# Minibinder variants against a superoxide dismutase copper/zinc binding domain-containing protein from Hyphomicrobiales

Target sequence: MNGALKAAGFLLLCSSPVLAQEATASPDVARVAFIKPDNTAIGTGTLIETPHGLLIQAKLTGLPPGPHGFHIHEVGTCDGGDSFKSAGGHYAPNANKHGYMSDNGPHAGDLPNQTVAADGSMLVEVFAPDLRLTEGEAAVLDSDGSAIVIHATADDYRSQPSGASGDRLACGVIEQR

Starting binder sequence: SFYDRVLPIYQYKQPFAGLSKEIRRKHSEMEVLLEEVEKNEPKMSKQKKKEIMEAVEKLIKEIEELLEEMEEKKQ

Backbone model:
């Protein structure tokens, strides 16, 4: 029995290949389920943490054709009863102004316009180099959460506070998993 | 303009760090109100515009007070 314990001790040291195994980290992923103000589900998306920022992918249907403002908003609440005002303003951890064309812009949550095809579908793939999922001052999964809002018309990248992008047509809470 | 007076003060002092949740929530509330003006101004009554701009001015004052408190604590 005493020799088996010493042999088990050496086997535990030899079985430390578990400690020497390459630990592969999967990318952190958050998900979004998009709704209209009446709670109709219109699509889903993912936010993928990369070493260089946040990769956002989404597919939606049932939207009017043409370019639409597409932004991350400060609060992870999508209440259709108040036309998604519950999501707050654009995500702005440093209180920047709106838009890529503004001297003190953009908001951290400002993203390029996304186009809806003639059939009413939107396919999104966009990169946000200044955002993170969970860590740092620009993390979108903070204690309040965040939401993605799709606006009725194109962001002009300059008008305050929302780029003259009009009504909030769709909203999705950003959730981990 | 009103927008031009407010946002630059806060940005140059805080380049990704240090804004409290309370300041960020008030800033977000202010932007929701300003978005209503941006969307609806041609159809908005003088009375409604006045009410919104008074609410925005109050939020700005509260944000300025919180920023001053934050700067005093950093000493």
């Amino acid at each position: 029995m005493n020799g088996a314990l010493k042999a088990a001790g050496f086997l535990l040291l030899c079985s430390s290949p578990v400690l020497a195994q390459e630990a592969t980290a999967s990318p952190d992923v958050a998900r979004v389920a998009f709704i209209k103000p009446d709670n109709t589900a219109i699509g889903t998306g993912t936010l993928i943490e990369t070493p260089h920022g946040l990769l956002i992918q989404a597919k939606l249907t049932g939207l009017p054709p043409g370019p639409h403002g597409f932004h991350i908003h400060e609060v992870g609440t999508c209440d259709g009863g108040d036309s998604f005002k519950s999501a707050g303003g654009h995500y702005a951890p440093n209180a920047n102004k709106h838009g890529y064309m503004s001297d003190n812009g953009p908001h951290a949550g400002d993203l390029p316009n996304q186009t809806v095809a003639a059939d009413g579908s939107m396919l999104v793939e966009v990169f946000a180099p200044d955002l993170r999922l969970t860590e740092g001052e620009a993390a979108v999964l903070d204690s309040d959460g965040s939401a993605i809002v799709i606006h009725a018309t194109a962001d002009d990248y300059r008008s305050q506070p929302s780029g003259a992008s009009g009504d909030r047509l769709a909203c999705g809470v950003i959730e981990q998993r | 303009s009103f927008y031009d007076r407010v946002l630059p003060i806060y940005q140059y002092k805080q380049p990704f760090a240090g804004l409290s949740k309370e300041i960020r929530r008030k800033h977000s509330e202010m932007e929701v109100l300003l978005e209503e003006v941006e969307k609806n101004e041609p159809k908005m009554s003088k009375q409604k515009k006045k009410e919104i701009m008074e609410a925005v001015e109050k939020l700005i004052k509260e944000i300025e007070e919180l920023l001053e408190e934050m700067e005093e604590k950093k000493q």

Every structure and binding outcome here comes from computation, not experiment.

## Arginine in place of Lys21 and Lys39

On the binder's second helix, Lys21 forms salt bridges with the target's Asp142 and Asp144 and a hydrogen bond to Ser143, while Lys39 pairs with the target's Asp167. The predicted effect of the replacements is neutral for binding, so the starting sequence remains the working design.

Arg21 keeps only the Asp144 partner, and Arg39 still pairs with Asp167. Retaining positive charge beside these acidic loops probably limits the change.

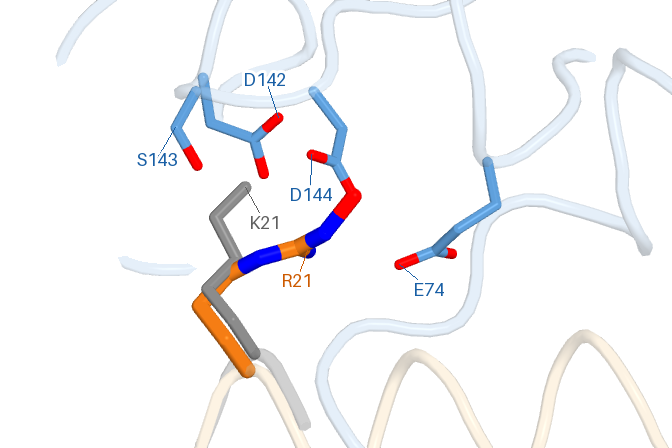
Arginine in place of Lys21 near the target's Asp142, Ser143 and Asp144, with the old side chain gray, the new one orange and target residues blue. Only one of the repeated predictions is pictured each time, with dashes for its possible hydrogen bonds; a bond that most other predictions lack is treated as absent in the text.

## Lysine in place of Tyr3, proline in place of Ser28 and Glu36

Tyr3, on the binder's first helix, rests against the target's Gln160. On the second, Ser28 touches the target's Glu74 and hydrogen-bonds to the Gly89 backbone, and Glu36 pairs with the target's Lys85. Much weaker binding is computed for this variant.

It has no reliable placement on the target. Proline cannot donate a backbone hydrogen bond, so distortion of the main binding helix is a likely cause.

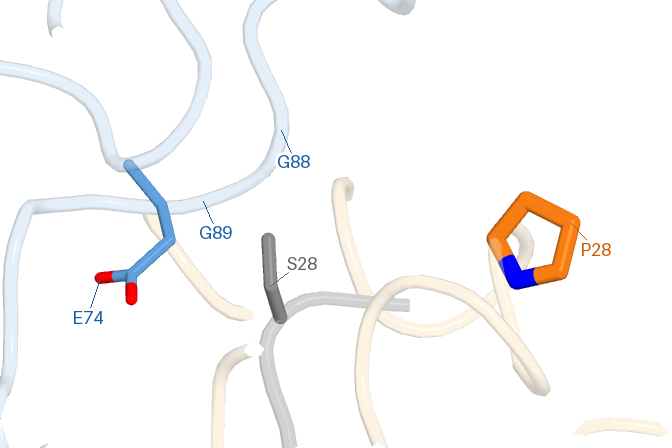
Proline in place of Ser28, overlaid on the working design's pose beside the target's Glu74, Gly88 and Gly89.

## Asparagine in place of Gln11, glutamine in place of Glu38, glutamate in place of Gln47

The binder's Gln11 and Gln47, on the first and third helices, have no steady target contact. Glu38, on the second, lies against the target's Pro161 and Ala164, hydrogen-bonding to the latter's backbone. It would seem that the replacements leave predicted affinity higher, and this variant becomes the working design.

Gln38 hydrogen-bonds to the target's Gln160 backbone, Asn11 grazes Lys97, and Glu47 stays clear. The binder's Arg24 also gains packing against the target's Glu74. A neutral amide may suit this loop better than a carboxylate, though no replacement can be credited alone.

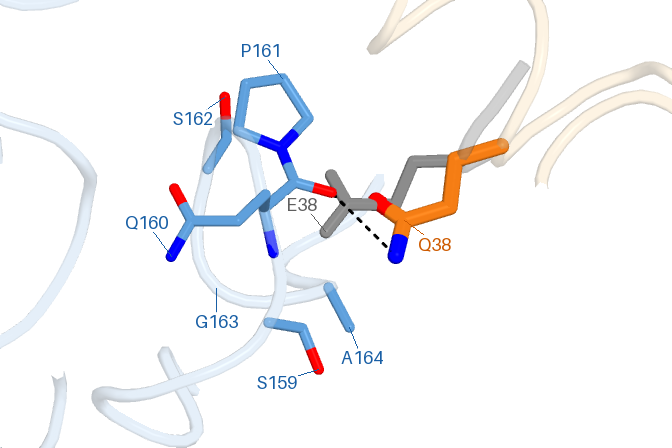
Glutamine in place of Glu38 beside the target's loop from Ser159 to Ala164.

## Glutamate in place of Pro15, isoleucine in place of Leu34

Pro15, in the loop between the binder's first two helices, brushes the target's Asn94, and Leu34, on the second helix, packs against Gln160 and Pro161. Owing to these replacements, the modelled complex weakens, and neither is kept.

Glu15 makes no lasting contact, and Ile34 touches only Pro161. Isoleucine's branching near the backbone may fit less well, or losing proline may loosen the loop.

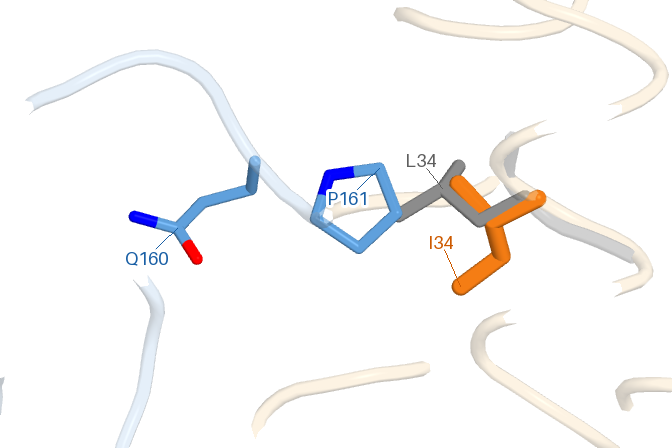
Isoleucine in place of Leu34 beside the target's Gln160 and Pro161.

## Valine in place of Lys21, arginine in place of Ser28

The binder's Lys21 now pairs with the target's Glu74, Asp142 and Asp144, while Ser28 sits against Glu74 and the Gly89 backbone. The predicted effect is strongly unfavorable for binding.

No dependable bound arrangement emerges. Valine cannot complement the acidic cluster, and arginine is probably too large for the serine's space; either could be responsible.

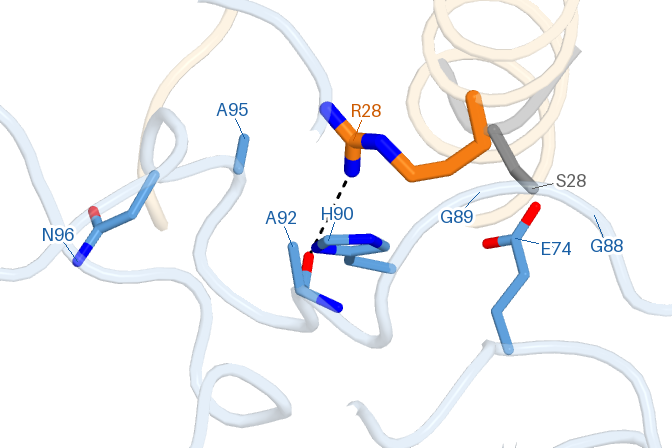
Arginine in place of Ser28 among the target's Glu74, Gly89, His90 and Asn96.

## Histidine in place of Gln14, arginine in place of Glu31, methionine in place of Glu35

The binder's loop residue Gln14 hydrogen-bonds to the target's Ala95 backbone. On the second helix, Glu31 hydrogen-bonds to the target's His107 and His90 backbone, and Glu35 engages Pro161, Ser162 and Arg168. Computation gives this variant far weaker binding.

Its position on the target is uncertain. Methionine cannot reproduce the salt bridge to Arg168, and arginine may crowd the histidines.

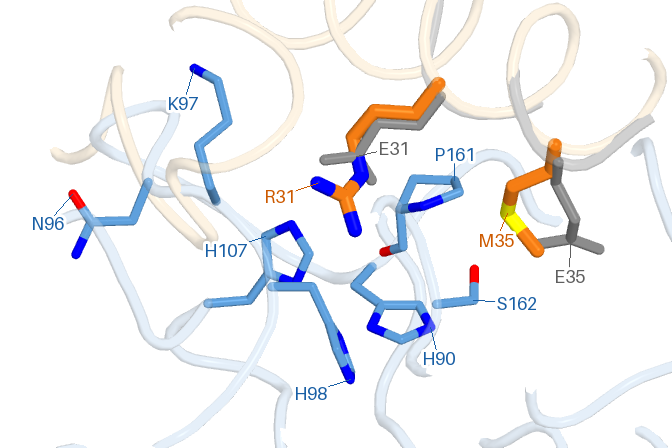
Arginine in place of Glu31 and methionine in place of Glu35, overlaid on the working design's pose near the target's His90, His107, Pro161 and Ser162.

## Glutamine in place of Gly18, asparagine in place of Ser28, lysine in place of Leu34

The binder's loop residue Gly18 has no steady contact, Ser28 bonds to the target's Gly89 backbone, and Leu34 covers Gln160 and Pro161. These replacements appear to leave predicted affinity much lower.

The model finds no convincing way to dock the variant. Even asparagine may be too large at position 28, although a charge against Pro161 or lost loop flexibility could also explain it.

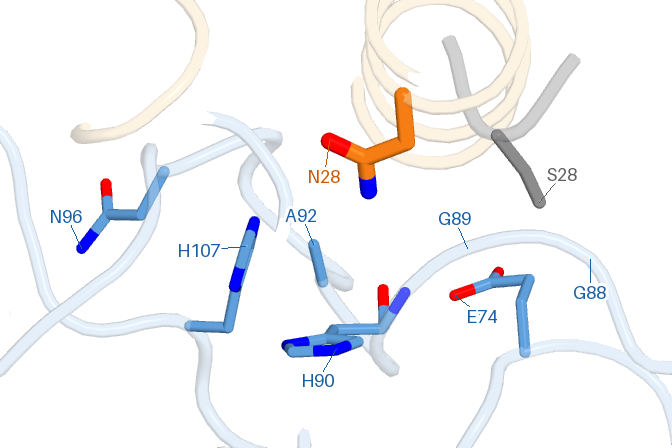
Asparagine in place of Ser28, overlaid on the working design's pose near the target's Glu74, Gly88 and Gly89.

## Alanine in place of Glu31, isoleucine in place of Lys39

The binder's Glu31 packs against the target's Gly89, His107 and Pro161 and hydrogen-bonds to His107 and the His90 backbone; Lys39 pairs with Asp167. With these replacements the modelled complex strengthens, and both join the working design.

Ala31 only skims Gly89 and Pro161, while Ile39 lies against Gly166 and Asp167. The binder's Gln14, Phe16 and Gln38 gain contacts with the target's Asn96, Ala95 and Ala164, respectively, though Tyr10 leaves Lys97 and His27 leaves Ala95. Burying the glutamate may have cost more than its hydrogen bonds repaid, but isoleucine's packing could matter equally.

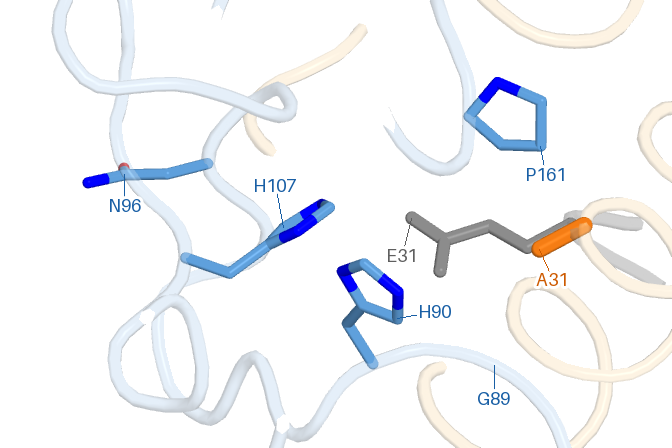
Alanine in place of Glu31 near the target's Gly89, His90, His107 and Pro161.

## Glutamine in place of Arg24, glycine in place of Leu34, arginine in place of Glu35

On the binder's second helix, Arg24 pairs with the target's Glu74 and Asp142 and rests on Pro93. Leu34 and Glu35 touch the target's Pro161, with Glu35 also bonding to Ser162 and Arg168. The effect on binding is predicted to be severely unfavorable.

No trustworthy complex results. Plausibly all contribute: glutamine removes a complementary charge, glycine removes packing and destabilizes helices, and Arg35 would face the target's like-charged Arg168.

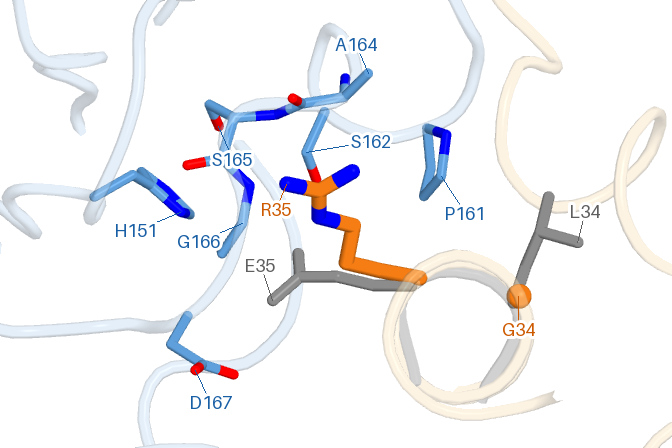
Arginine in place of Glu35 and glycine in place of Leu34, overlaid on the working design's pose near the target's Pro161, Ser162 and Asp167.

## Glutamate in place of Ala17, arginine in place of Asn40

Neither the binder's loop residue Ala17 nor Asn40, late in the second helix, steadily touches the target. Computed binding is essentially unaltered, and the working design stands.

Arg40 gains a salt bridge to the target's Asp167, Glu17 stays free, and the binder's Lys21 loses its packing on Asp144. A peripheral charge pair may add little because water competes for both partners.

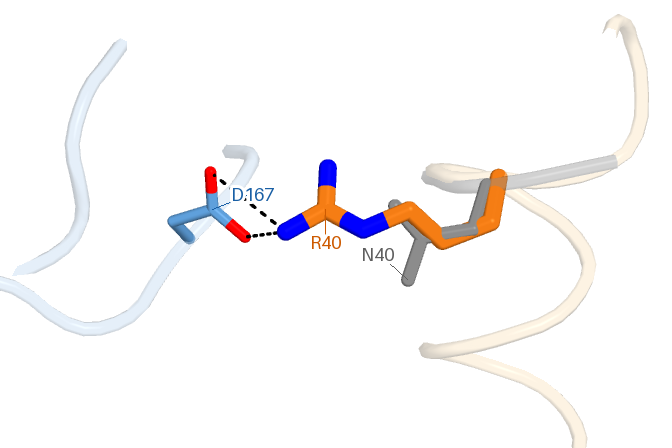
Arginine in place of Asn40 beside the target's Asp167.

## Glutamine in place of Glu29, lysine in place of Pro42

Both positions lie on the binder's second helix without steady target contact. The replacements seem to leave predicted affinity where it was, and are not carried forward.

Neither new side chain engages the target, which probably explains the tolerance.

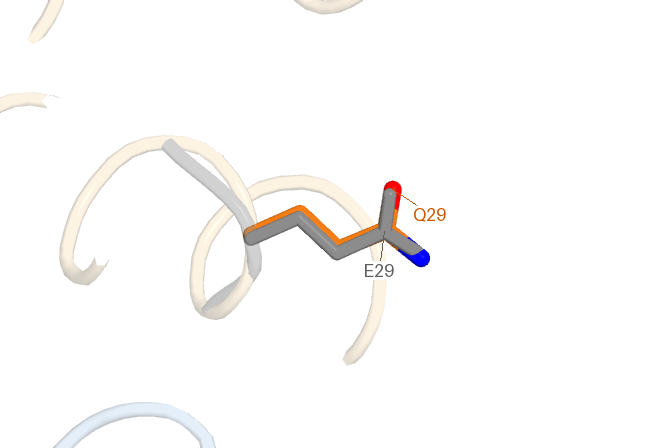
Glutamine in place of Glu29, with no target residue close enough to draw.

## Phenylalanine in place of Tyr10, tyrosine in place of Ser28

Tyr10, on the binder's first helix, leans on the target's Pro161, and Ser28 sits against Glu74 and Gly89. Owing to these replacements, the modelled complex weakens sharply.

The binder has no credible docking position. Phenylalanine removes only a hydroxyl, so tyrosine's bulk at position 28 is the likelier cause. Every variant replacing Ser28 fares badly, although each carries other replacements.

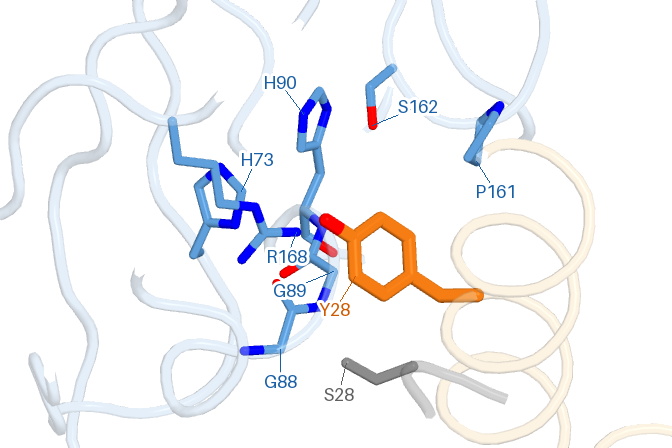
Tyrosine in place of Ser28, overlaid on the working design's pose near the target's His73, Gly88, Gly89 and His90.

## Tyrosine in place of Leu19, aspartate in place of Glu36

The binder's loop residue Leu19 covers the target's Pro93, Asn94 and Ala95, and Glu36 pairs with Lys85. The predicted effect is neutral, leaving the working design unchanged.

Tyr19 packs on Ala95 and hydrogen-bonds to the Ala92 and Ala95 backbones, Asp36 keeps the salt bridge, and the binder's Gln14 reaches the target's Lys97. The new hydrogen bonds may simply offset lost packing.

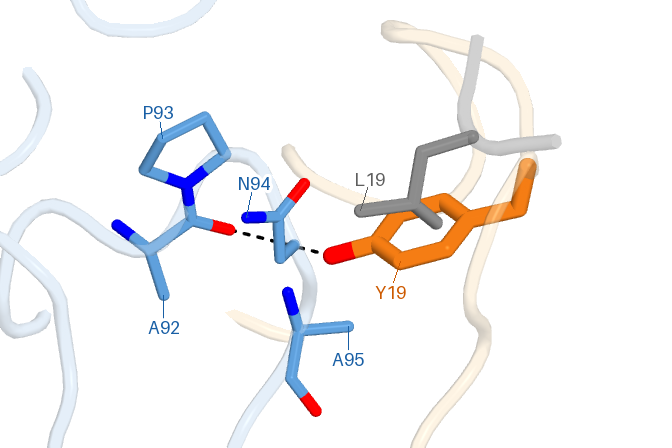
Tyrosine in place of Leu19 beside the target's Ala92, Pro93, Asn94 and Ala95.

## Asparagine in place of Tyr3, tryptophan in place of Phe16, leucine in place of Arg24

The binder's Tyr3 hydrogen-bonds to the target's Gln160 backbone, Phe16 in the loop rests on Ala95, and Arg24 engages Glu74, Pro93 and Asp142. Far weaker binding is computed for this variant.

Asn3 loses contact, Trp16 still touches Ala95, and Leu24 retains only Pro93. The binder's Gln14 also loses its backbone hydrogen bonds, and Glu35 its packing on Pro161. The missing salt bridges probably account for part of the drop.

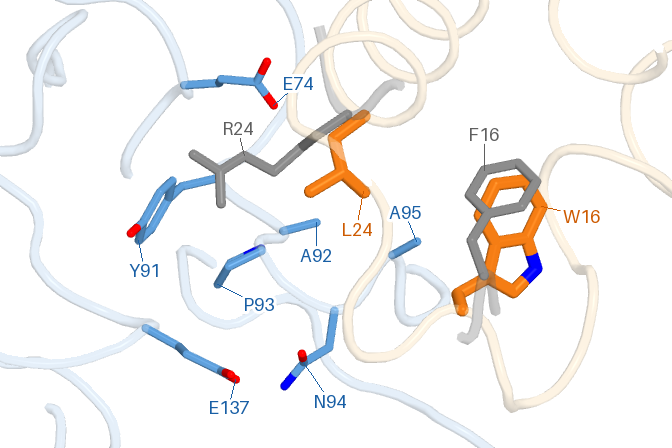
Leucine in place of Arg24 and tryptophan in place of Phe16 near the target's Glu74, Pro93 and Ala95.

## Tryptophan in place of Phe16, aspartate in place of Arg24

The binder's Phe16 touches the target's Ala95, and Arg24 bridges Glu74 and Asp142. It would seem that this pair leaves predicted affinity lower.

Trp16 has no steady contact, and Asp24 barely reaches Glu74. The binder's Ala17 picks up Ala95, but Leu19 leaves Asn94 and Ala95, and Lys21 stops packing on Asp144. Losing arginine's charge is a plausible cause, though tryptophan may contribute. The contacts do not clearly explain why this variant suffers less than the one carrying Leu24.

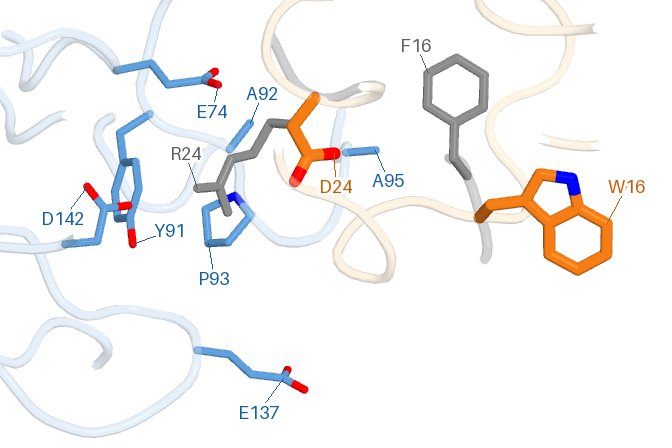
Aspartate in place of Arg24 and tryptophan in place of Phe16 near the target's Glu74, Ala95 and Asp142.

## Tyrosine in place of Leu19, aspartate in place of Glu64

The binder's Leu19 lies across the target's Pro93, Asn94 and Ala95, while Glu64, on the third helix, makes no steady contact. With these replacements the modelled complex holds about as before, and neither is adopted.

Tyr19 packs on Ala95 without the backbone hydrogen bonds seen earlier, the binder's Gln14 again touches the target's Lys97, and Asp64 stays clear. Tyrosine appears tolerated without offering an advantage.

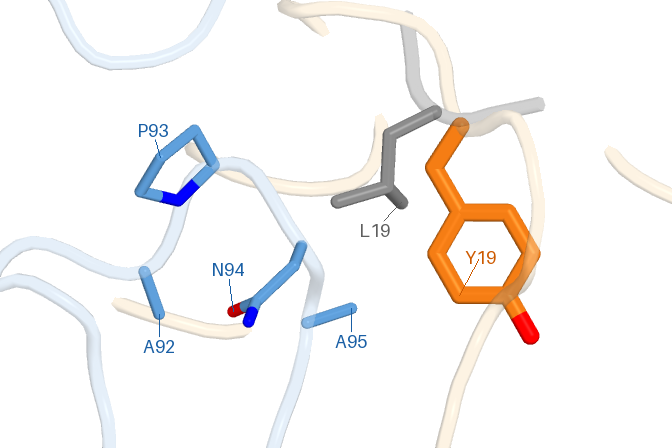
Tyrosine in place of Leu19 near the target's loop from Ala92 to Ala95.

## The final design and what the target favors

The best design carries Asn11, Ala31, Gln38, Ile39 and Glu47. It is predicted to bind better than the starting sequence, with a confidently modelled interface.

Final binder sequence: SFYDRVLPIYNYKQPFAGLSKEIRRKHSEMAVLLEEVQINEPKMSKEKKKEIMEAVEKLIKEIEELLEEMEEKKQ

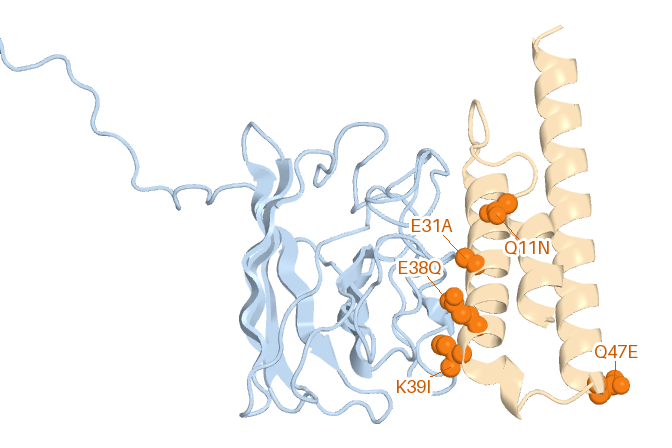
The whole final complex, with the target pale blue, the binder pale orange and side chains that differ from the start as orange spheres.

The predictions favor a second helix with charges matched to the target. The binder's Lys21, Arg24 and Arg25 face the acidic patch of Glu74, Asp142 and Asp144, while its Glu35 and Glu36 meet the target's Arg168 and Lys85. Arginine appears acceptable at position 21, as does aspartate at 36.

Between these groups, the models favor small Ser28 and Ala31 near the target's Gly89, with nonpolar Val32 against Gly88 and Leu34 against Pro161. Further along, neutral Gln38 and Ile39 rest on the target's Ala164, Gly166 and Asp167. The binder's Tyr3, Leu7 and Tyr10 add contacts at Gln160 and Pro161, and its Gln14, Phe16 and Leu19 hold the loop around the target's Ala95.

With the caution that every variant combines replacements, the predictions argue against bulk at position 28, proline within the binding stretch of the helix, replacing Leu34, and removing or reversing the charges at positions 21, 24 and 35.